The binder covers a largely hydrophobic surface where a helix and an N-terminal strand lie together on holo-(acyl carrier protein) synthase 2 from Enterobacteriaceae. It is a nanobody, numbered sequentially along its chain, as is the target. All structures and binding outcomes here are computational estimates, and none has been measured.

Target: MATHFARGILKDGHLLSVRLSSTSHNIARQLPAYRRTRYLASRALLAELLFMLYGISELPEIVTQKEGKPFFKDSHLPDFSIAYAGNIVGVALTTEGQCGLDMELLRVLRNTPQATMMEKLSIYQ

Starting binder: DVQLQESGGGLVQAGGSLRLSCAASGSLSSFSMVGWWRQAPGKEREFVARILSDGDTLLADSVKGRFTISIDSAENTLALQMNRLKPEDTAVYYCFALREIFYWGQGTQVTVSS

This is the structural model for those sequences.
């Protein structure tokens, strides 16, 4: 299978990754605190997934656009999508085309001890 | 519905060896990747090793040459052979398996005394 999804918890400091460049850390430092947490957590999760799947030791350069999702500058790398729901961050990674990830915390019924989450992963050819 | 259970942890002196095992409720061959992470007291989680479905292995630099990861297809178990253990290897070791999503075990404690 060439499409994978991973998730983590934003408030948990263990999402930090040694695979982020000094450039990534400098960008994060310039963001407001809530965006900094999301930026670092999503990039750390993506970097670890790339490392475990493809042996890529450092997160490759990502292009951020005014419109549309971020993407790797190197078009030979897998496509990815990042989503957030509450304190959860999700990352999808695919070699089967392009992807989009949506996440939403569902309202739980009374007496349910944990929130349920809905993920929707779309693949484009 | 995927259950992973680690075993083989314990107390060992520095320079010693341990072999961890991870049993899965489903076939290990059904996963894109299986492997190990660890977490030492007061530290962030750390990648240890993984095997891809094509047999490709990857180990963290800190354990290369000392640890070996393998699958026993007959027993449907993932193993981590840990040799020349150091106090720095003291951690809870977690088995994981990746299909569309990650599945995790509960962890097994490894303690290396000097």
């Amino acid at each position: 299978m060439a499409t994978h999804f991973a998730r983590g918890i934003l408030k948990d400091g263990h999402l930090l990754s040694v695979r982020l460049s000094s450039t990534s850390h400098n960008i994060a430092r310039q963001l407001p605190a809530y965006r900094r947490t999301r930026y670092l957590a999503s990039r750390a999760l993506l970097a670890e997934l790339l490392f475990m799947l493809y042996g890529i030791s450092e997160l490759p350069e990502i292009v951020t656009q005014k419109e549309g999702k971020p993407f790797f500058k190197d078009s030979h790398l897998p496509d990815f999508s990042i989503a957030y729901a509450g304190n959860i961050v999700g990352v999808a990674l695919t070699t089967e085309g392009q992807c989009g990830l949506d996440m939403e915390l569902l309202r739980v019924l009374r007496n349910t001890p944990q929130a349920t989450m809905m993920e929707k992963l779309s693949i484009y050819q | 519905d995927v259950q992973l259970q680690e075993s083989g942890g314990g107390l060992v002196q520095a320079g010693g060896s341990l072999r961890l095992s991870c049993a899965a409720s489903g076939s290990l061959s059904s996963f894109s990747m299986v492997g190990w992470w660890r977490q030492a007291p007061g530290k962030e989680r750390e990648f240890v090793a993984r095997i891809l479905s094509d047999g490709d292995t990857l180990l963290a630099d800190s354990v290369k040459g000392r640890f070996t990861i393998s699958i026993d297809s007959a027993e449907n178990t993932l193993a981590l052979q840990m040799n020349r253990l150091k106090p720095e290897d003291t951690a809870v070791y977690y088995c994981f398996a990746l299909r569309e999503i990650f599945y995790w075990g509960q962890g097994t404690q490894v303690t290396v005394s000097s």

Initially, the binder's framework and loops meet target helix residues Glu48, Leu49, Phe51, Met52 and Leu53, while CDR3 runs along target residues His4, Phe5 and Ala6. Each round changes the incumbent, the best design so far.

## Round 1

Is R99L + E100W predicted to strengthen or weaken binding?

Prediction: Strengthen it, making this the incumbent. In CDR3, Trp100 keeps the backbone hydrogen bond to target Phe5 and trades glutamate's contact with Met1 for packing against Phe5 and Glu119. Leu99, like the arginine before it, only grazes the target. The indole may bury more surface, though this round cannot separate the changes.

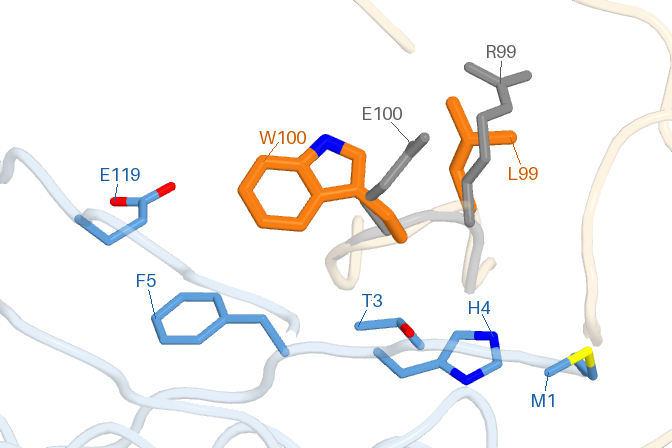
R99L + E100W near target Met1, His4, Phe5 and Glu119, with old side chains gray, new ones orange and target residues blue. These views use one predicted model apiece and draw its polar contacts as dashes; the text follows the consensus of the predictions, so the two can differ.

## Round 2

For binding, is F102K an improvement or a regression?

Prediction: A large regression. Phe102 in CDR3 nestles against target Ala6, Leu49 and Met52, whereas the lysine variant has no reliable pose. Burying a charge in this nonpolar patch is probably costly.

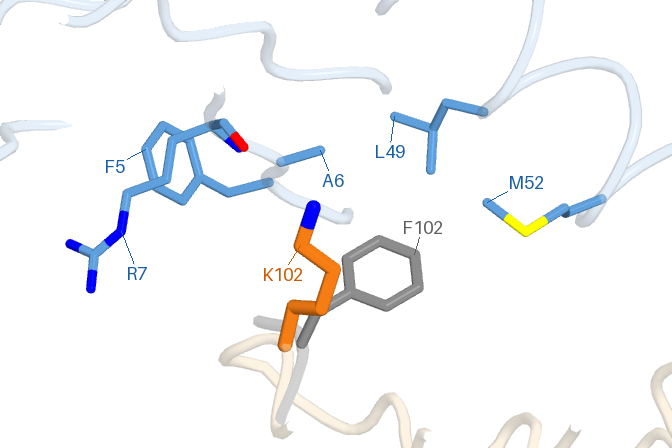
F102K laid onto the incumbent's pose, near target Ala6, Leu49 and Met52.

## Round 3

Does L58I give better affinity than the incumbent has?

Prediction: No, about equal affinity, so leucine stays. Both side chains rest against target Phe51 from CDR2, as suits their similar size and hydrophobicity.

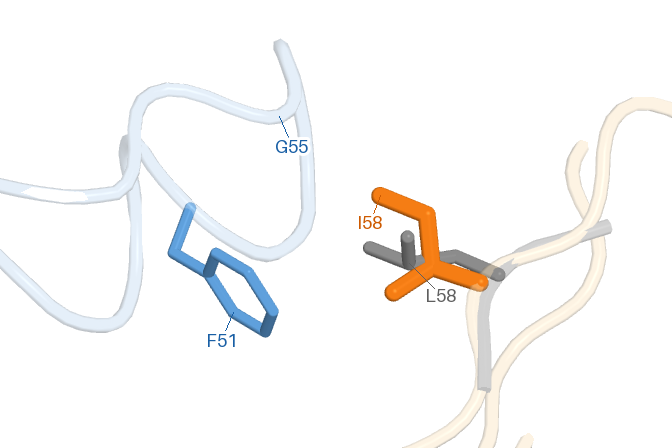
L58I beside target Phe51 and Gly55.

## Round 4

What is L99R likely to do to binding?

Prediction: Likely nothing, and Leu99 remains. Leucine brushes target His4, while arginine hydrogen-bonds to it through the binder's backbone. Since restoring arginine costs nothing evident, E100W appears to account for the gain in round 1.

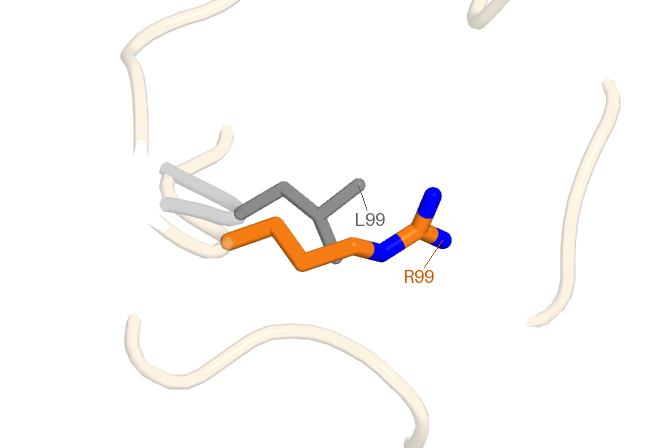
L99R, with no target residue close enough to draw.

## Round 5

Should F102L tighten or loosen binding?

Prediction: Loosen it greatly. Leucine loses the packing on target Ala6, Leu49 and Met52 and merely skims Phe5. A new contact between binder Trp100 and target Leu121 does not compensate. Hydrophobicity alone seems insufficient without the ring's size and shape.

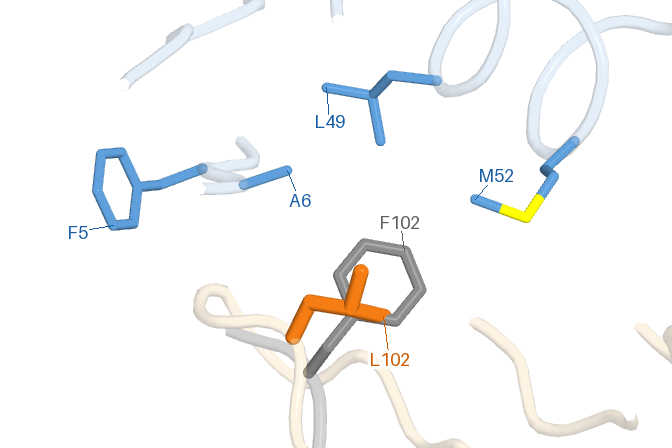
F102L near target Phe5, Ala6, Leu49 and Met52.

## Round 6

Is L58Y a step forward or back for binding?

Prediction: A long step back. Leucine's contact with target Phe51 gives way to a complex that cannot be modelled confidently. Aromatic rings can stack, but tyrosine may be too bulky here.

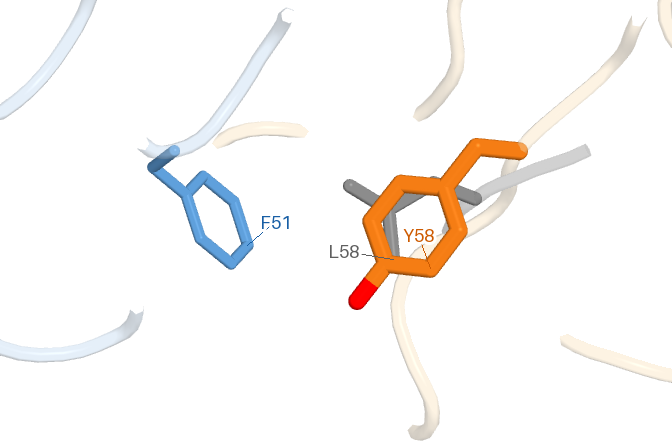
L58Y beside target Phe51.

## Round 7

Does S32N raise affinity above the incumbent's?

Prediction: No, affinity is poorer. Ser32 in CDR1 both hydrogen-bonds to and packs against target His4. Asparagine keeps the bond but loses the packing, perhaps because its longer amide fits less snugly.

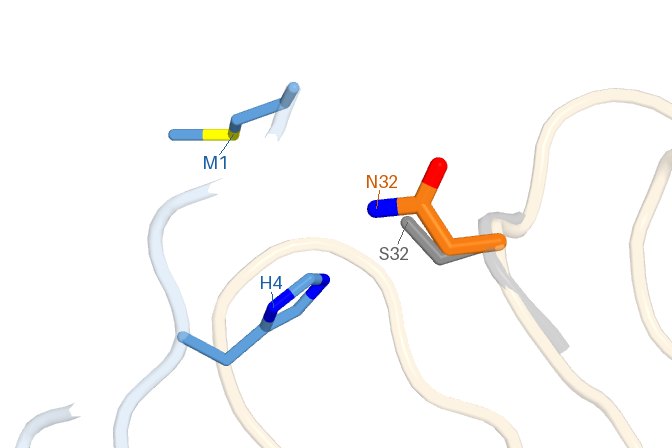
S32N near target Met1 and His4.

## Round 8

How is R50K + F102S likely to affect binding?

Prediction: Likely diminish it sharply, with no dependable pose. Arg50 in CDR2 normally hydrogen-bonds to the backbone of target Met52, which the shorter lysine might not reach. Serine also removes the ring that covers Ala6, Leu49 and Met52. Either change could contribute.

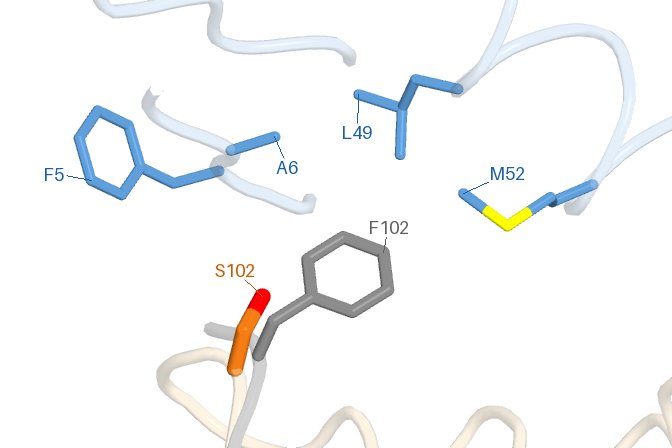
F102S laid onto the incumbent's pose, near target Ala6, Leu49 and Met52.

## Round 9

Is L52R + F102M expected to strengthen or weaken binding?

Prediction: Weaken it. In CDR2, binder Leu52 lightly touches target Met52 and Leu53, and its arginine replacement hydrogen-bonds to the Leu53 backbone. Binder Met102, however, makes only glancing contact with target Phe5 and Met52. Losing phenylalanine's packing plausibly outweighs the new bond, although neither change is tested alone.

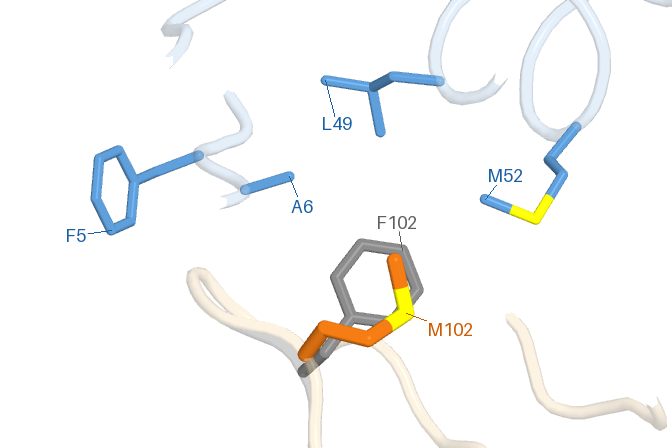
F102M near target Phe5, Ala6, Leu49 and Met52.

## Round 10

Does I101Y represent progress or a setback in binding?

Prediction: Neither; it performs on par, and isoleucine stays. Both CDR3 side chains lie against target Phe5, suggesting room for different hydrophobic shapes. Binder Trp100 also picks up target Met1, without clear benefit.

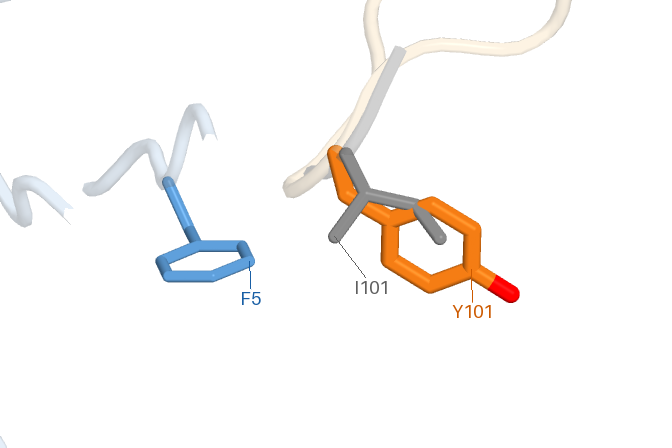
I101Y beside target Phe5.

## Round 11

Does S32F + L58R offer better affinity than the incumbent?

Prediction: No, far poorer affinity and no trustworthy pose. Phenylalanine replaces a small hydrogen-bonding partner of target His4, while arginine puts a charge where leucine meets target Phe51. Crowding, charge or both could be responsible.

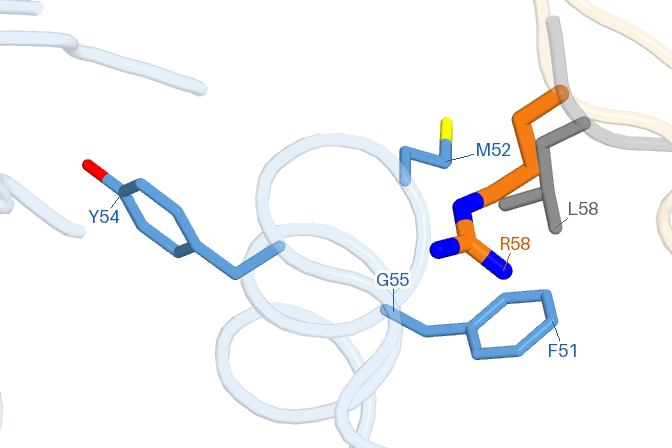
L58R near target Phe51, Met52, Tyr54 and Gly55.

## Round 12

What is the likely effect of L99S on binding?

Prediction: It likely enhances binding, and the variant becomes the incumbent. Serine, like leucine, has only a faint contact with target His4, so the contacts do not explain the gain.

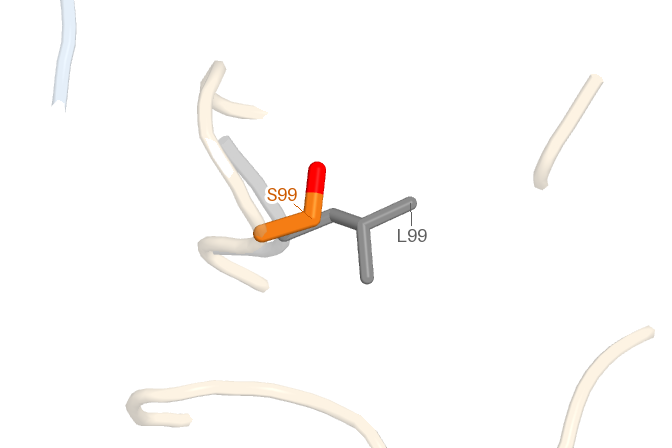
L99S, with no target residue near enough to show.

## Round 13

Should binding grow stronger or weaker with F102Y?

Prediction: Much weaker, with no credible pose. Tyrosine only adds a hydroxyl to the ring that sits against target Ala6, Leu49 and Met52. That patch may offer neither space nor a hydrogen-bond partner for it.

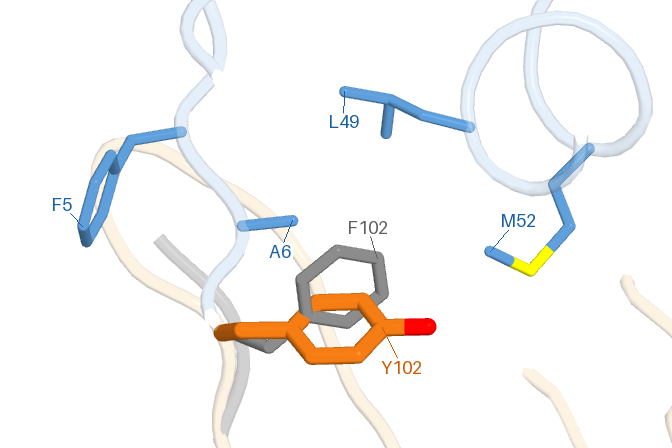
F102Y laid onto the incumbent's pose, near target Ala6, Leu49 and Met52.

## Round 14

Is W100Y an improvement or a regression in binding?

Prediction: An improvement, and the new incumbent. Tyrosine retains tryptophan's backbone bond to target Phe5 and its packing on Phe5 and Leu121. It also reaches Met1, Thr3 and His4, and hydrogen-bonds to Glu119, where tryptophan only packs. Here a ring with a polar tip seems to suit the mixed surface. Binder Ser32 lets go of target His4 and now bonds to the Met1 backbone.

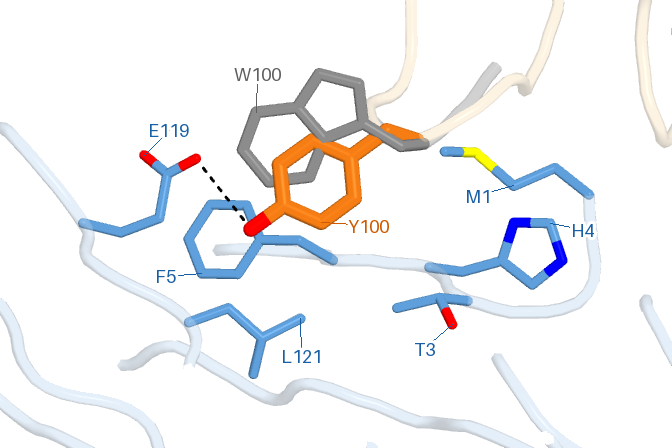
W100Y among target Met1, Thr3, His4, Phe5, Glu119 and Leu121.

## Round 15

Does S32V + L52M improve on the incumbent's affinity?

Prediction: No, affinity falls. Val32 packs against target His4 but gives up serine's bond to the Met1 backbone, and binder Tyr100 loses its own His4 contact. Methionine at binder position 52 remains as peripheral to target Met52 and Leu53 as leucine is. The contacts shift around position 32, but the cause is not isolated.

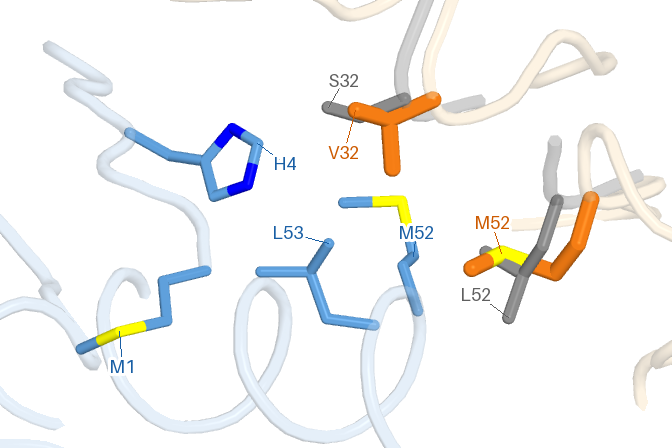
S32V + L52M near target Met1, His4, Met52 and Leu53.

## Round 16

What is Y100I likely to mean for binding?

Prediction: Likely diminished binding. Isoleucine preserves the backbone bond to target Phe5 but loses tyrosine's broad packing and its hydrogen bond to Glu119. The shorter, branched side chain apparently cannot span this surface.

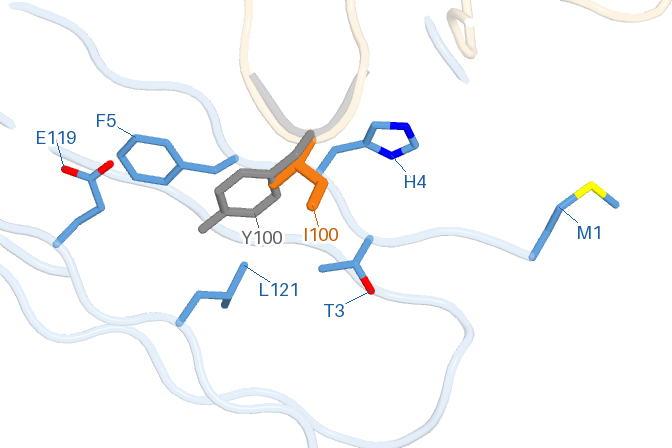
Y100I near target Met1, Thr3, His4, Phe5, Glu119 and Leu121.

## Round 17

Is S32T predicted to strengthen or weaken binding?

Prediction: Neither; binding stays about the same, and serine remains. Threonine exchanges the bond to target Met1 for packing against His4, while framework Glu44 gains contact with target Leu16. The Met1 bond therefore looks dispensable, and its loss alone is unlikely to explain round 15.

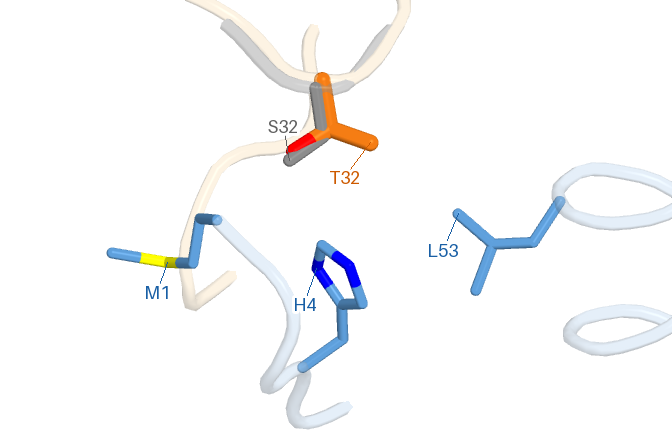
S32T near target Met1, His4 and Leu53.

## What the target wants

The best design overall comes from round 14 and carries R99S + E100Y relative to the start. Its modelled interface is confident, and its predicted binding is far better.

Final binder: DVQLQESGGGLVQAGGSLRLSCAASGSLSSFSMVGWWRQAPGKEREFVARILSDGDTLLADSVKGRFTISIDSAENTLALQMNRLKPEDTAVYYCFALSYIFYWGQGTQVTVSS

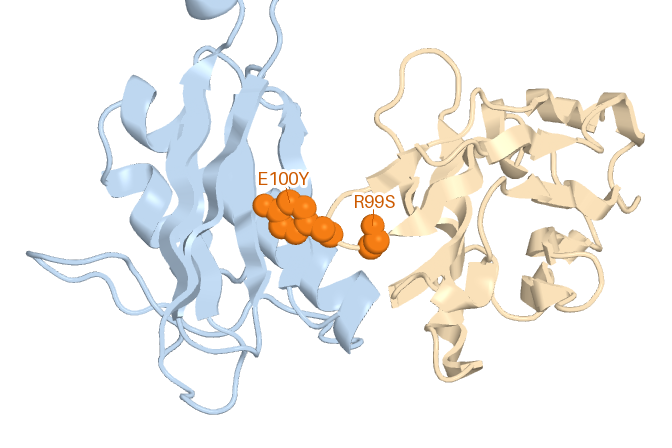
The final complex, with the target pale blue, the binder pale orange and side chains that differ from the start as orange spheres.

The predictions favor aromatic residues at binder positions 100 and 102. Position 102 prefers phenylalanine against target Ala6, Leu49 and Met52, and every replacement tried, even tyrosine, accompanies weaker predicted binding. Position 100 does best with tyrosine, which covers the target's N-terminal strand and hydrogen-bonds to Glu119. Tryptophan comes next, ahead of glutamate, and isoleucine also falls short of tyrosine.

Around these, the models favor leucine or isoleucine at 58 against target Phe51, isoleucine or tyrosine at 101 against Phe5, serine or threonine at 32, and serine at 99 for reasons that remain unclear. Binder Met33, Trp37, Phe47 and Phe96 all pack around target Met52 but are never varied, and Arg50, which bonds to its backbone, is never changed alone. The predictions argue against tyrosine at 58, asparagine at 32 and, above all, giving up Phe102.